An antibody Fv against a DUF465 domain-containing protein

The binder covers a largely helical surface near the N-terminus of this DUF465 domain-containing protein from unclassified Acidobacteriota, along with a patch near its C-terminus. All structures and effects described here are computational predictions, not measurements.

Target: MMMKEEEIKEHLISSNPEFRRLVEEHKQHEGRLEELHSRHHMTEHDHLEEIQLKKKKLQLKDQMNAMISKFRNELTHQPS

Starting Fv: VH: QVQLQESGAELVRPGASVKLSCKASGYKFTIYNINWVKQRPGQGLEWIGNIDPIFGYTNYNQKFKDKATLTVDKSSNTAYIQLSSPTSEDSAVYYCTRPTLHLDYWGQGTTLTVSA VL: DIQLTQSPALMSASPGEKVTMTCSASSSVKSVYWYQQKPRSSPKPWIYLTSNLASGVPARFSGSGSGTSYSLTISSMEAEDAATYYCQQDGLNSITFGGGTKLELK

Co-folded model of the target and the binder:
Amino acid sequence: MMMKEEEIKEHLISSNPEFRRLVEEHKQHEGRLEELHSRHHMTEHDHLEEIQLKKKKLQLKDQMNAMISKFRNELTHQPS
Amino acid sequence: QVQLQESGAELVRPGASVKLSCKASGYKFTIYNINWVKQRPGQGLEWIGNIDPIFGYTNYNQKFKDKATLTVDKSSNTAYIQLSSPTSEDSAVYYCTRPTLHLDYWGQGTTLTVSA
Amino acid sequence: DIQLTQSPALMSASPGEKVTMTCSASSSVKSVYWYQQKPRSSPKPWIYLTSNLASGVPARFSGSGSGTSYSLTISSMEAEDAATYYCQQDGLNSITFGGGTKLELK
Repeated sequence: MMMKEEEIKEHLISSNPEFRRLVEEHKQHEGRLEELHSRHHMTEHDHLEEIQLKKKKLQLKDQMNAMISKFRNELTHQPS
Repeated sequence: QVQLQESGAELVRPGASVKLSCKASGYKFTIYNINWVKQRPGQGLEWIGNIDPIFGYTNYNQKFKDKATLTVDKSSNTAYIQLSSPTSEDSAVYYCTRPTLHLDYWGQGTTLTVSA
Repeated sequence: DIQLTQSPALMSASPGEKVTMTCSASSSVKSVYWYQQKPRSSPKPWIYLTSNLASGVPARFSGSGSGTSYSLTISSMEAEDAATYYCQQDGLNSITFGGGTKLELK
């Protein structure tokens, strides 16, 4: 069975509470980064926060991609 | 527009197996699981179980494991719940619902009455 | 399995009052969800992942908590808020609902 990546993400959001939390946390970090980038002047603390948010975002993305890959492997090994 | 259209009200005698339906429209049926929820008159919500239309996998609340059977027909975008050996305790409204971040679309509910 | 206990089972509030209801889990959970139900209607999503308001939910509602203790708060009661509220947790292969809190207009 062939599914687009966006369809796999939607399925995992609906069926997996852990994936759902990862997506929401990633969205929250994106929103915080957008707020920091909209500022007229970023302090040194703001730049440190930016670095930490980008690291957390990447970690979340890696976890989500691992779950997507695991699900795609399950699709390819499904008896038809 | 996403819709979950449930079958009409049912009146059955005790022991007469019954099958309720939930027809989905407005989205790709195979992407989302279908959950079933029971609500007896004046009482709270009980999760019965769900079904994954991609793989046919089911998960059941242990309370309903021997009562309910969940199936899907992908060709008609329809989910079913079959109740075995109904008793008056099975008289309730039965909802089908689709999960996203939460149970976001609910059918209108099917009232099942099991005559005494 | 995780049990959710909602308190109180029944409460009333006058317009303008602050309302708080609770949902206690038998063991630690990551988050809870809240649903509003009015008579003769399907439940409506209200709060997801503990503190996020579902689409169309008035800003006077809020959710909070962690571990085993969660709450739904209405900062200022309005007549339309009279309903039954259910909390829910979502485990990997199971869903559990609380018994509900019925909120009446006083």

Numbering is sequential along each chain. The heavy chain covers target E7 through S14 and a hydrophobic patch comprising M1, M3, F71 and L75. The light chain lies over P17 through E24, and both chains meet target R20.

With heavy-chain Y32->F + I54->F, predicted affinity holds. F32 gives up the hydroxyl's hydrogen bond to target E10 but still rests against E10 and S14. F54 keeps target M1 and M3 and trades H11 for L75. The starting design remains the current lead.

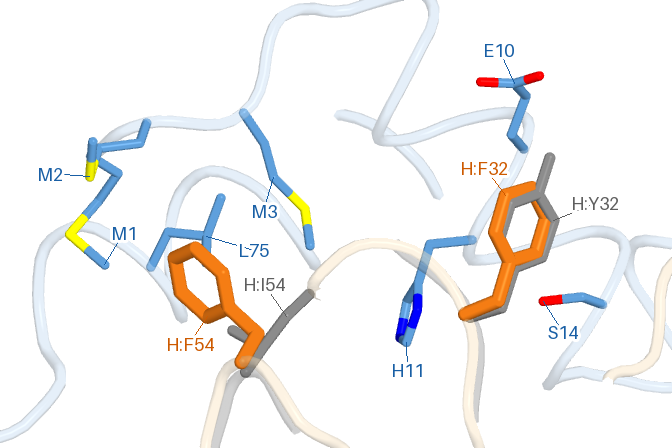
Heavy-chain Y32->F + I54->F near target M1, M3, E10, S14 and L75, with old side chains gray, new ones orange and target residues blue. Only one of the repeated predictions is pictured each time, with dashes for its possible hydrogen bonds; the text goes by what most predictions agree on, which may be fewer bonds.

Carrying heavy-chain I54->V + light-chain Y48->A, the modelled complex appears less stable than the current lead, and cannot be placed reliably. Valine may underfill the space beside target M1, M3 and H11. Y48 only grazes target E24, but this framework ring may support neighbouring loops.

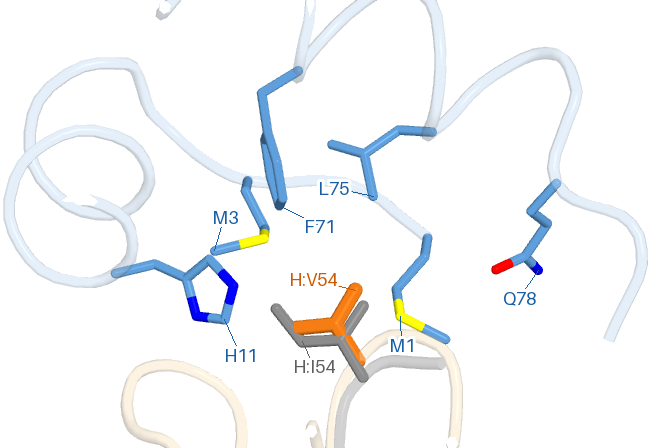
Heavy-chain I54->V near target M1, M3 and H11.

Heavy-chain N33->H + F55->I leaves the predicted interaction about where it was. H33 settles against target S15, which asparagine only brushed, while I55 keeps Q78 but loses F71, E74 and L75. The ring at 55 may be dispensable, or the changes may offset each other.

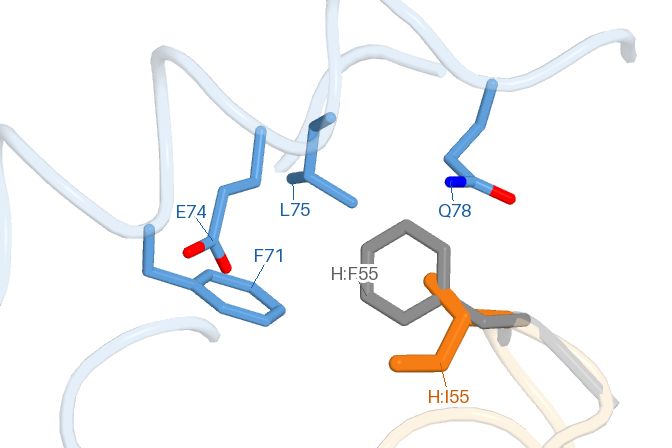
Heavy-chain F55->I near target F71, E74, L75 and Q78.

Predicted binding by the heavy-chain Y32->F + P99->I candidate surpasses that of the current lead, and both substitutions are carried forward. F32 again loses the hydrogen bond to target E10. In CDR-H3, proline simply touched target S14; I99 adds a backbone hydrogen bond to it and reaches R20. Heavy-chain D52 also gains a hydrogen bond to target H11. Replacing proline frees a backbone NH and relaxes the loop, a plausible explanation, although I99 is not tested alone.

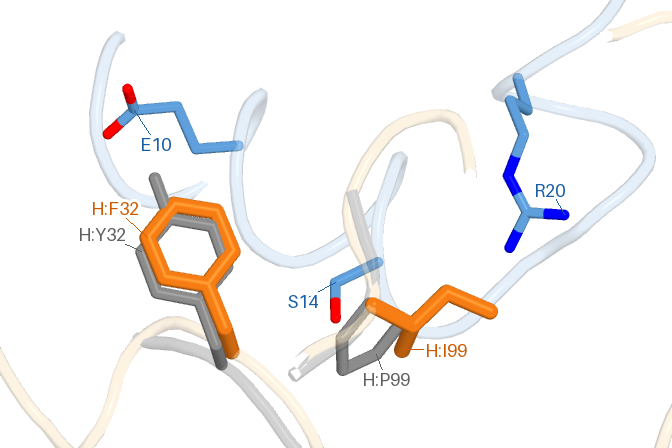
Heavy-chain Y32->F + P99->I near target E10, S14 and R20.

With heavy-chain F32->Y + light-chain D90->I, the binder is expected to bind much less tightly, and no dependable complex emerges. Tyrosine sat comfortably by target E10 and S14 in the starting design, so suspicion falls on D90, which touched target P17 and formed a salt bridge with R20.

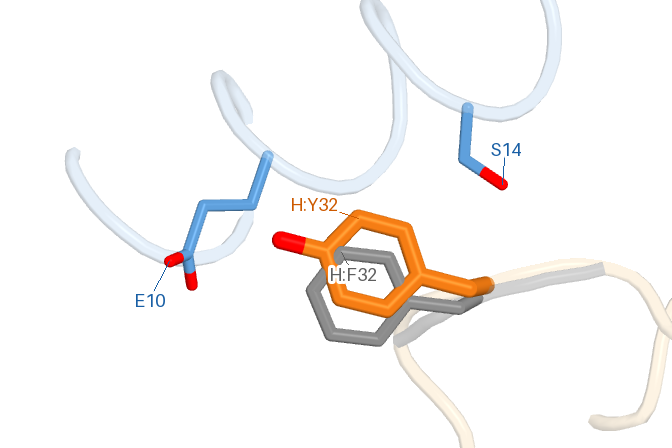
Heavy-chain F32->Y near target E10 and S14, overlaid on the earlier pose.

When the pair is heavy-chain F32->Y + light-chain D90->L, predicted affinity falls sharply, again without a trustworthy pose. Neither leucine nor isoleucine can balance the charge of target R20. Both candidates also restore Y32, however, so its contribution cannot be excluded.

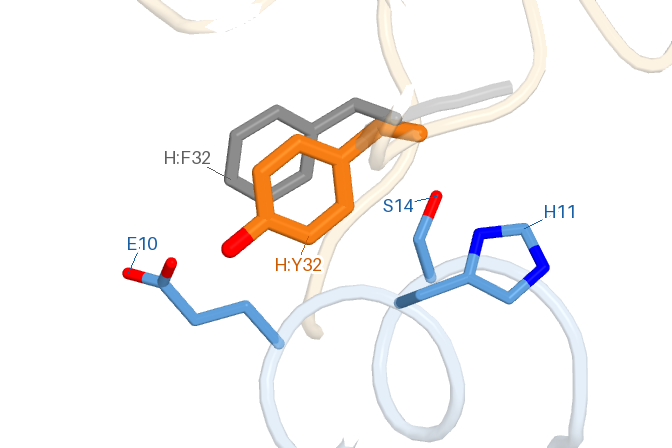
Heavy-chain F32->Y near target E10, H11 and S14, overlaid on the earlier pose.

Carrying heavy-chain I31->R + F55->H, the modelled complex appears far less stable. R31 makes salt bridges with target E7 and E10 and keeps the backbone hydrogen bond to H11, but loses isoleucine's packing against that histidine. H55 hydrogen-bonds to target Q78 while leaving F71 and L75, and heavy-chain T30 and I54 let go of M1. Exposed polar bonds compete with water and probably repay little of the lost hydrophobic contact.

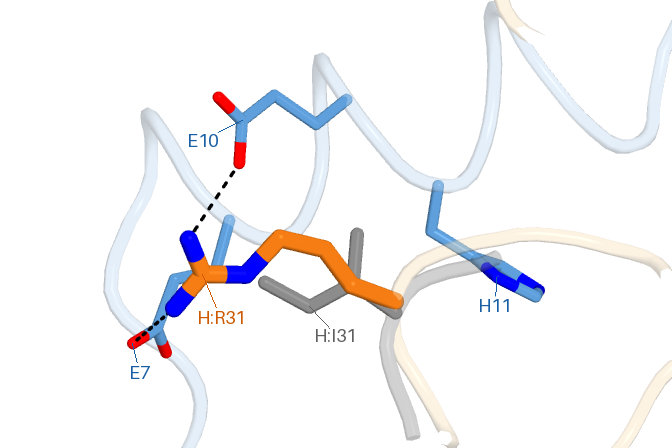
Heavy-chain I31->R near target E7, E10 and H11.

Heavy-chain I54->F + light-chain L49->M strengthens the predicted interaction, and this candidate becomes the current lead. F54 again exchanges target H11 for L75, its ring bridging the two ends of the target. The longer, flexible M49 keeps target E24 and extends to K27. On the heavy chain, K28 gains a hydrogen bond to the target M2 backbone, I31 reaches M3 and L101 reaches V23, while T30 loses M1. F54 brought no net gain in its earlier pairing, so M49 or the new context may matter.

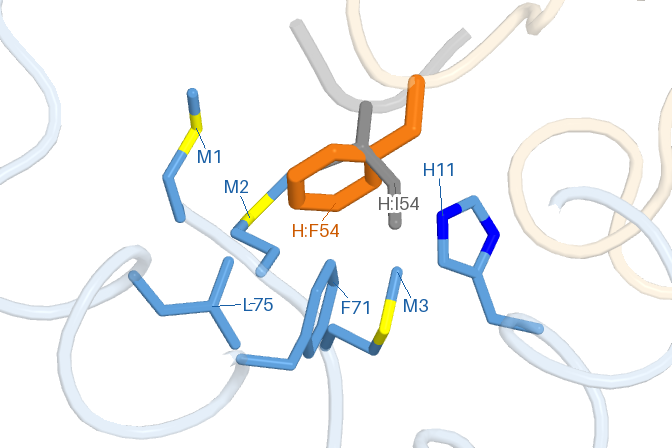
Heavy-chain I54->F near target M1, M3, H11 and L75.

Predicted binding by heavy-chain T100->S + L101->D trails the current lead by a wide margin, with no reliable docking. T100 hydrogen-bonded to target R20 through backbone, a bond serine could in principle keep. L101 lay against target I13, V23 and K27, and burying a carboxylate beside the first two is the likelier problem.

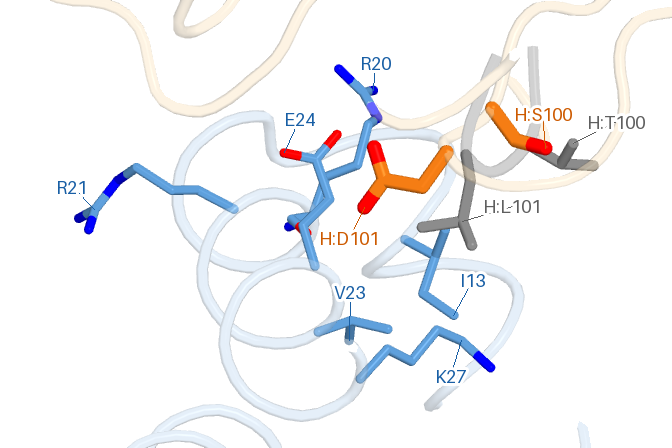
Heavy-chain T100->S + L101->D near target I13, R20, V23 and K27, overlaid on the earlier pose.

With heavy-chain D52->Y + I99->F, binding is expected to be much weaker. F99 retains isoleucine's contacts with target S14 and R20. Y52 touches target S15 but forfeits the hydrogen bond to H11, and heavy-chain K28, I31 and N33 lose contacts with target M2, M3 and S14, respectively. Despite some light-chain gains, the added bulk seems to unseat CDR-H1.

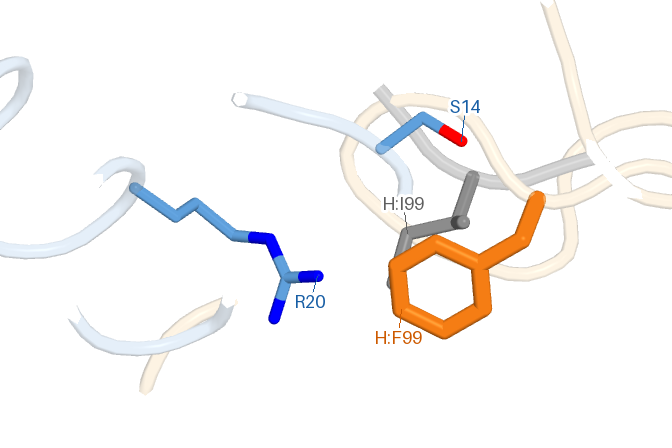
Heavy-chain I99->F near target S14 and R20.

When heavy-chain K28->I + L101->D goes in, predicted affinity drops steeply and the binder's position becomes uncertain. Isoleucine cannot reproduce the lysine's salt bridge with target E7 or its hydrogen bond to M2. Aspartate again replaces the leucine facing target I13 and V23, reinforcing the suspicion that this spot rejects an acid.

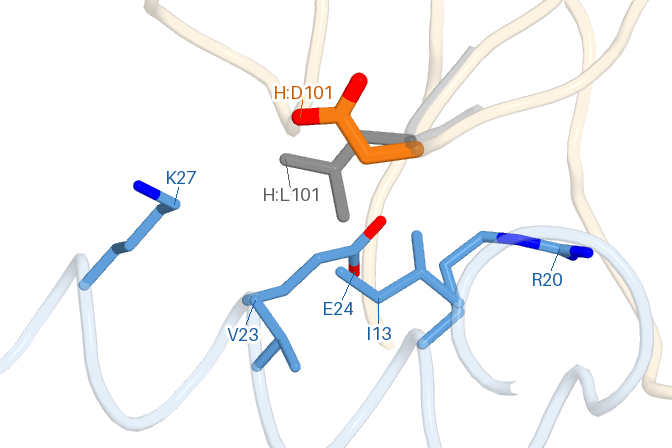
Heavy-chain L101->D near target I13, V23 and K27, overlaid on the earlier pose.

Carrying heavy-chain T100->H + light-chain D90->R, the complex is predicted to be far less stable, with no convincing arrangement. Arginine replaces the salt-bridge partner of target R20 with a like charge, and the bulkier histidine may disturb the backbone bond from position 100 to that same residue.

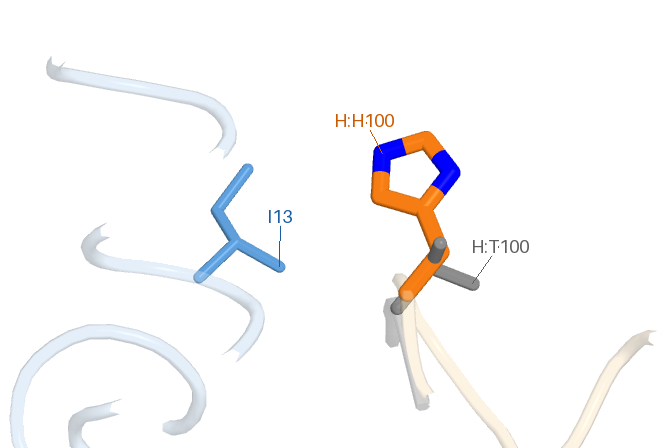
Heavy-chain T100->H near target I13, overlaid on the earlier pose.

Heavy-chain I99->E + light-chain G91->A greatly weakens the predicted interaction. The binder shifts to another pose, where E99 leaves target S14 and R20 for a salt bridge with K55. A91 makes no consistent contact, whereas glycine skimmed target P17. The new salt bridge probably reflects displacement from a site that no longer fits.

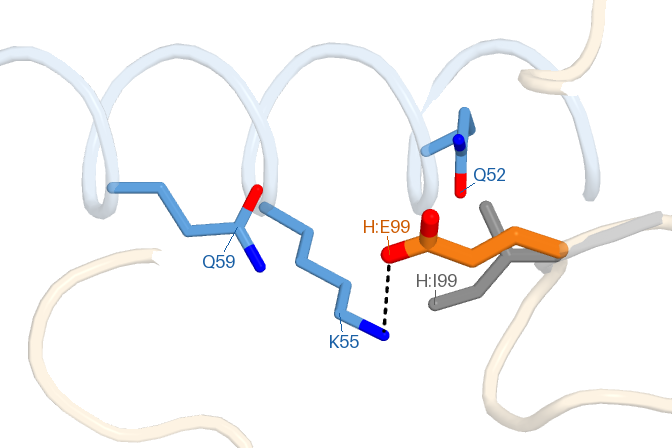
Heavy-chain I99->E near target Q52, K55 and Q59, with the old binder overlaid on the new pose.

Predicted binding by heavy-chain D52->Y + light-chain K30->W falls short of the current lead. W30 stays against target R21 and removes the lysine's like-charge repulsion. Y52 rests on target H11 and F71, but the hydrogen bond to H11 again disappears, as do heavy-chain contacts with M2, M3 and L75. The recurring losses point toward Y52, without isolating it.

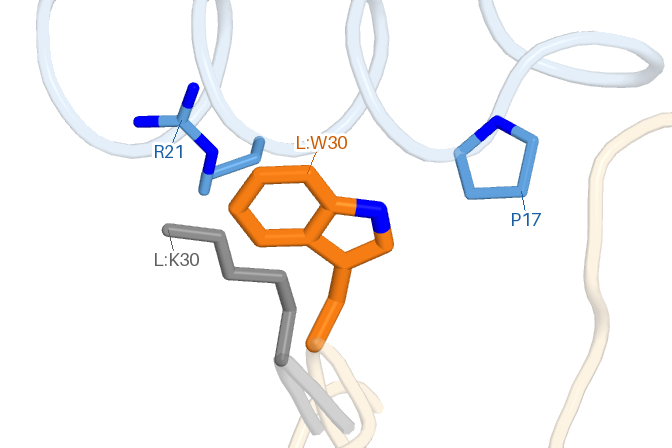
Light-chain K30->W near target P17 and R21, with the old binder overlaid on the new pose.

With heavy-chain T30->D + L101->F, the binder is expected to bind less tightly. Position 30 stays marginal, beside target H11. F101 keeps target I13 and V23 but swaps K27 for R20, while heavy-chain K28 and F54 lose target M2 and M1. The contacts do not reveal which substitution is responsible.

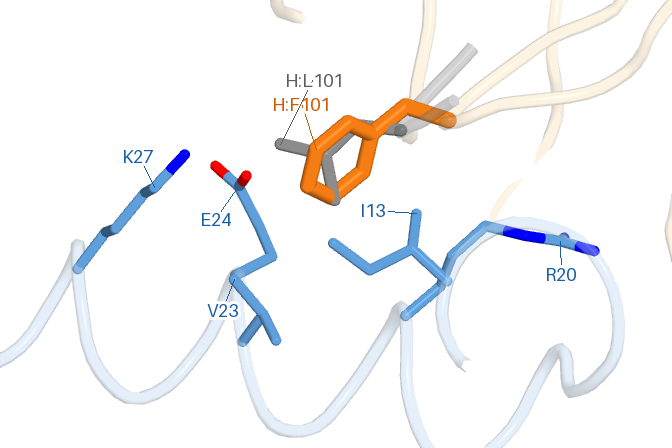
Heavy-chain L101->F near target I13, R20, V23 and K27.

When heavy-chain F32->L + N33->S is introduced, predicted affinity holds. L32 covers target E10 and S14 as the ring did. S33 keeps the backbone hydrogen bond to S14 but loses packing against S14 and S15. Hydrogen bonds from heavy-chain K28 to target M2 and T100 to R20 also lapse, at little apparent cost. The current lead stays.

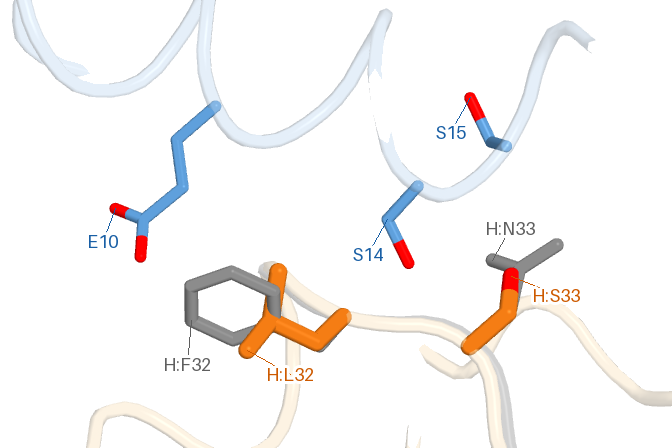
Heavy-chain F32->L + N33->S near target E10, S14 and S15.

The best design carries heavy-chain Y32->F + I54->F + P99->I and light-chain L49->M. It is predicted to bind far better than the starting Fv, with moderate confidence in the modelled interface.

Final Fv: VH: QVQLQESGAELVRPGASVKLSCKASGYKFTIFNINWVKQRPGQGLEWIGNIDPFFGYTNYNQKFKDKATLTVDKSSNTAYIQLSSPTSEDSAVYYCTRITLHLDYWGQGTTLTVSA VL: DIQLTQSPALMSASPGEKVTMTCSASSSVKSVYWYQQKPRSSPKPWIYMTSNLASGVPARFSGSGSGTSYSLTISSMEAEDAATYYCQQDGLNSITFGGGTKLELK

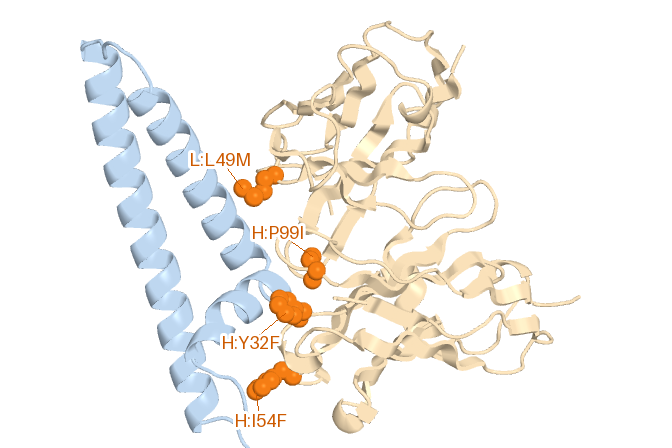
The final complex, with the target pale blue, the binder pale orange and side chains that differ from the start as orange spheres.

With the caution that every substitution was tried in a pair, the predictions favor hydrophobic packing held in place by selected polar bonds. On the heavy chain, that means isoleucine at 99 against target S14 and R20, leucine at 101 against I13 and V23, isoleucine at 31 against H11, and phenylalanine at 54 across M1, M3 and L75. They also favor keeping heavy-chain K28 for target E7, D52 for H11 and T100 beside R20. On the light chain, the preference is for an acid at 90 facing target R20 and methionine at 49 along E24 and K27. Heavy-chain 32 and 33 appear more forgiving. The changes to avoid are charges at heavy-chain 31, 99 or 101, aromatic bulk at 52, 99 or 101, and loss of the light-chain acid opposite R20.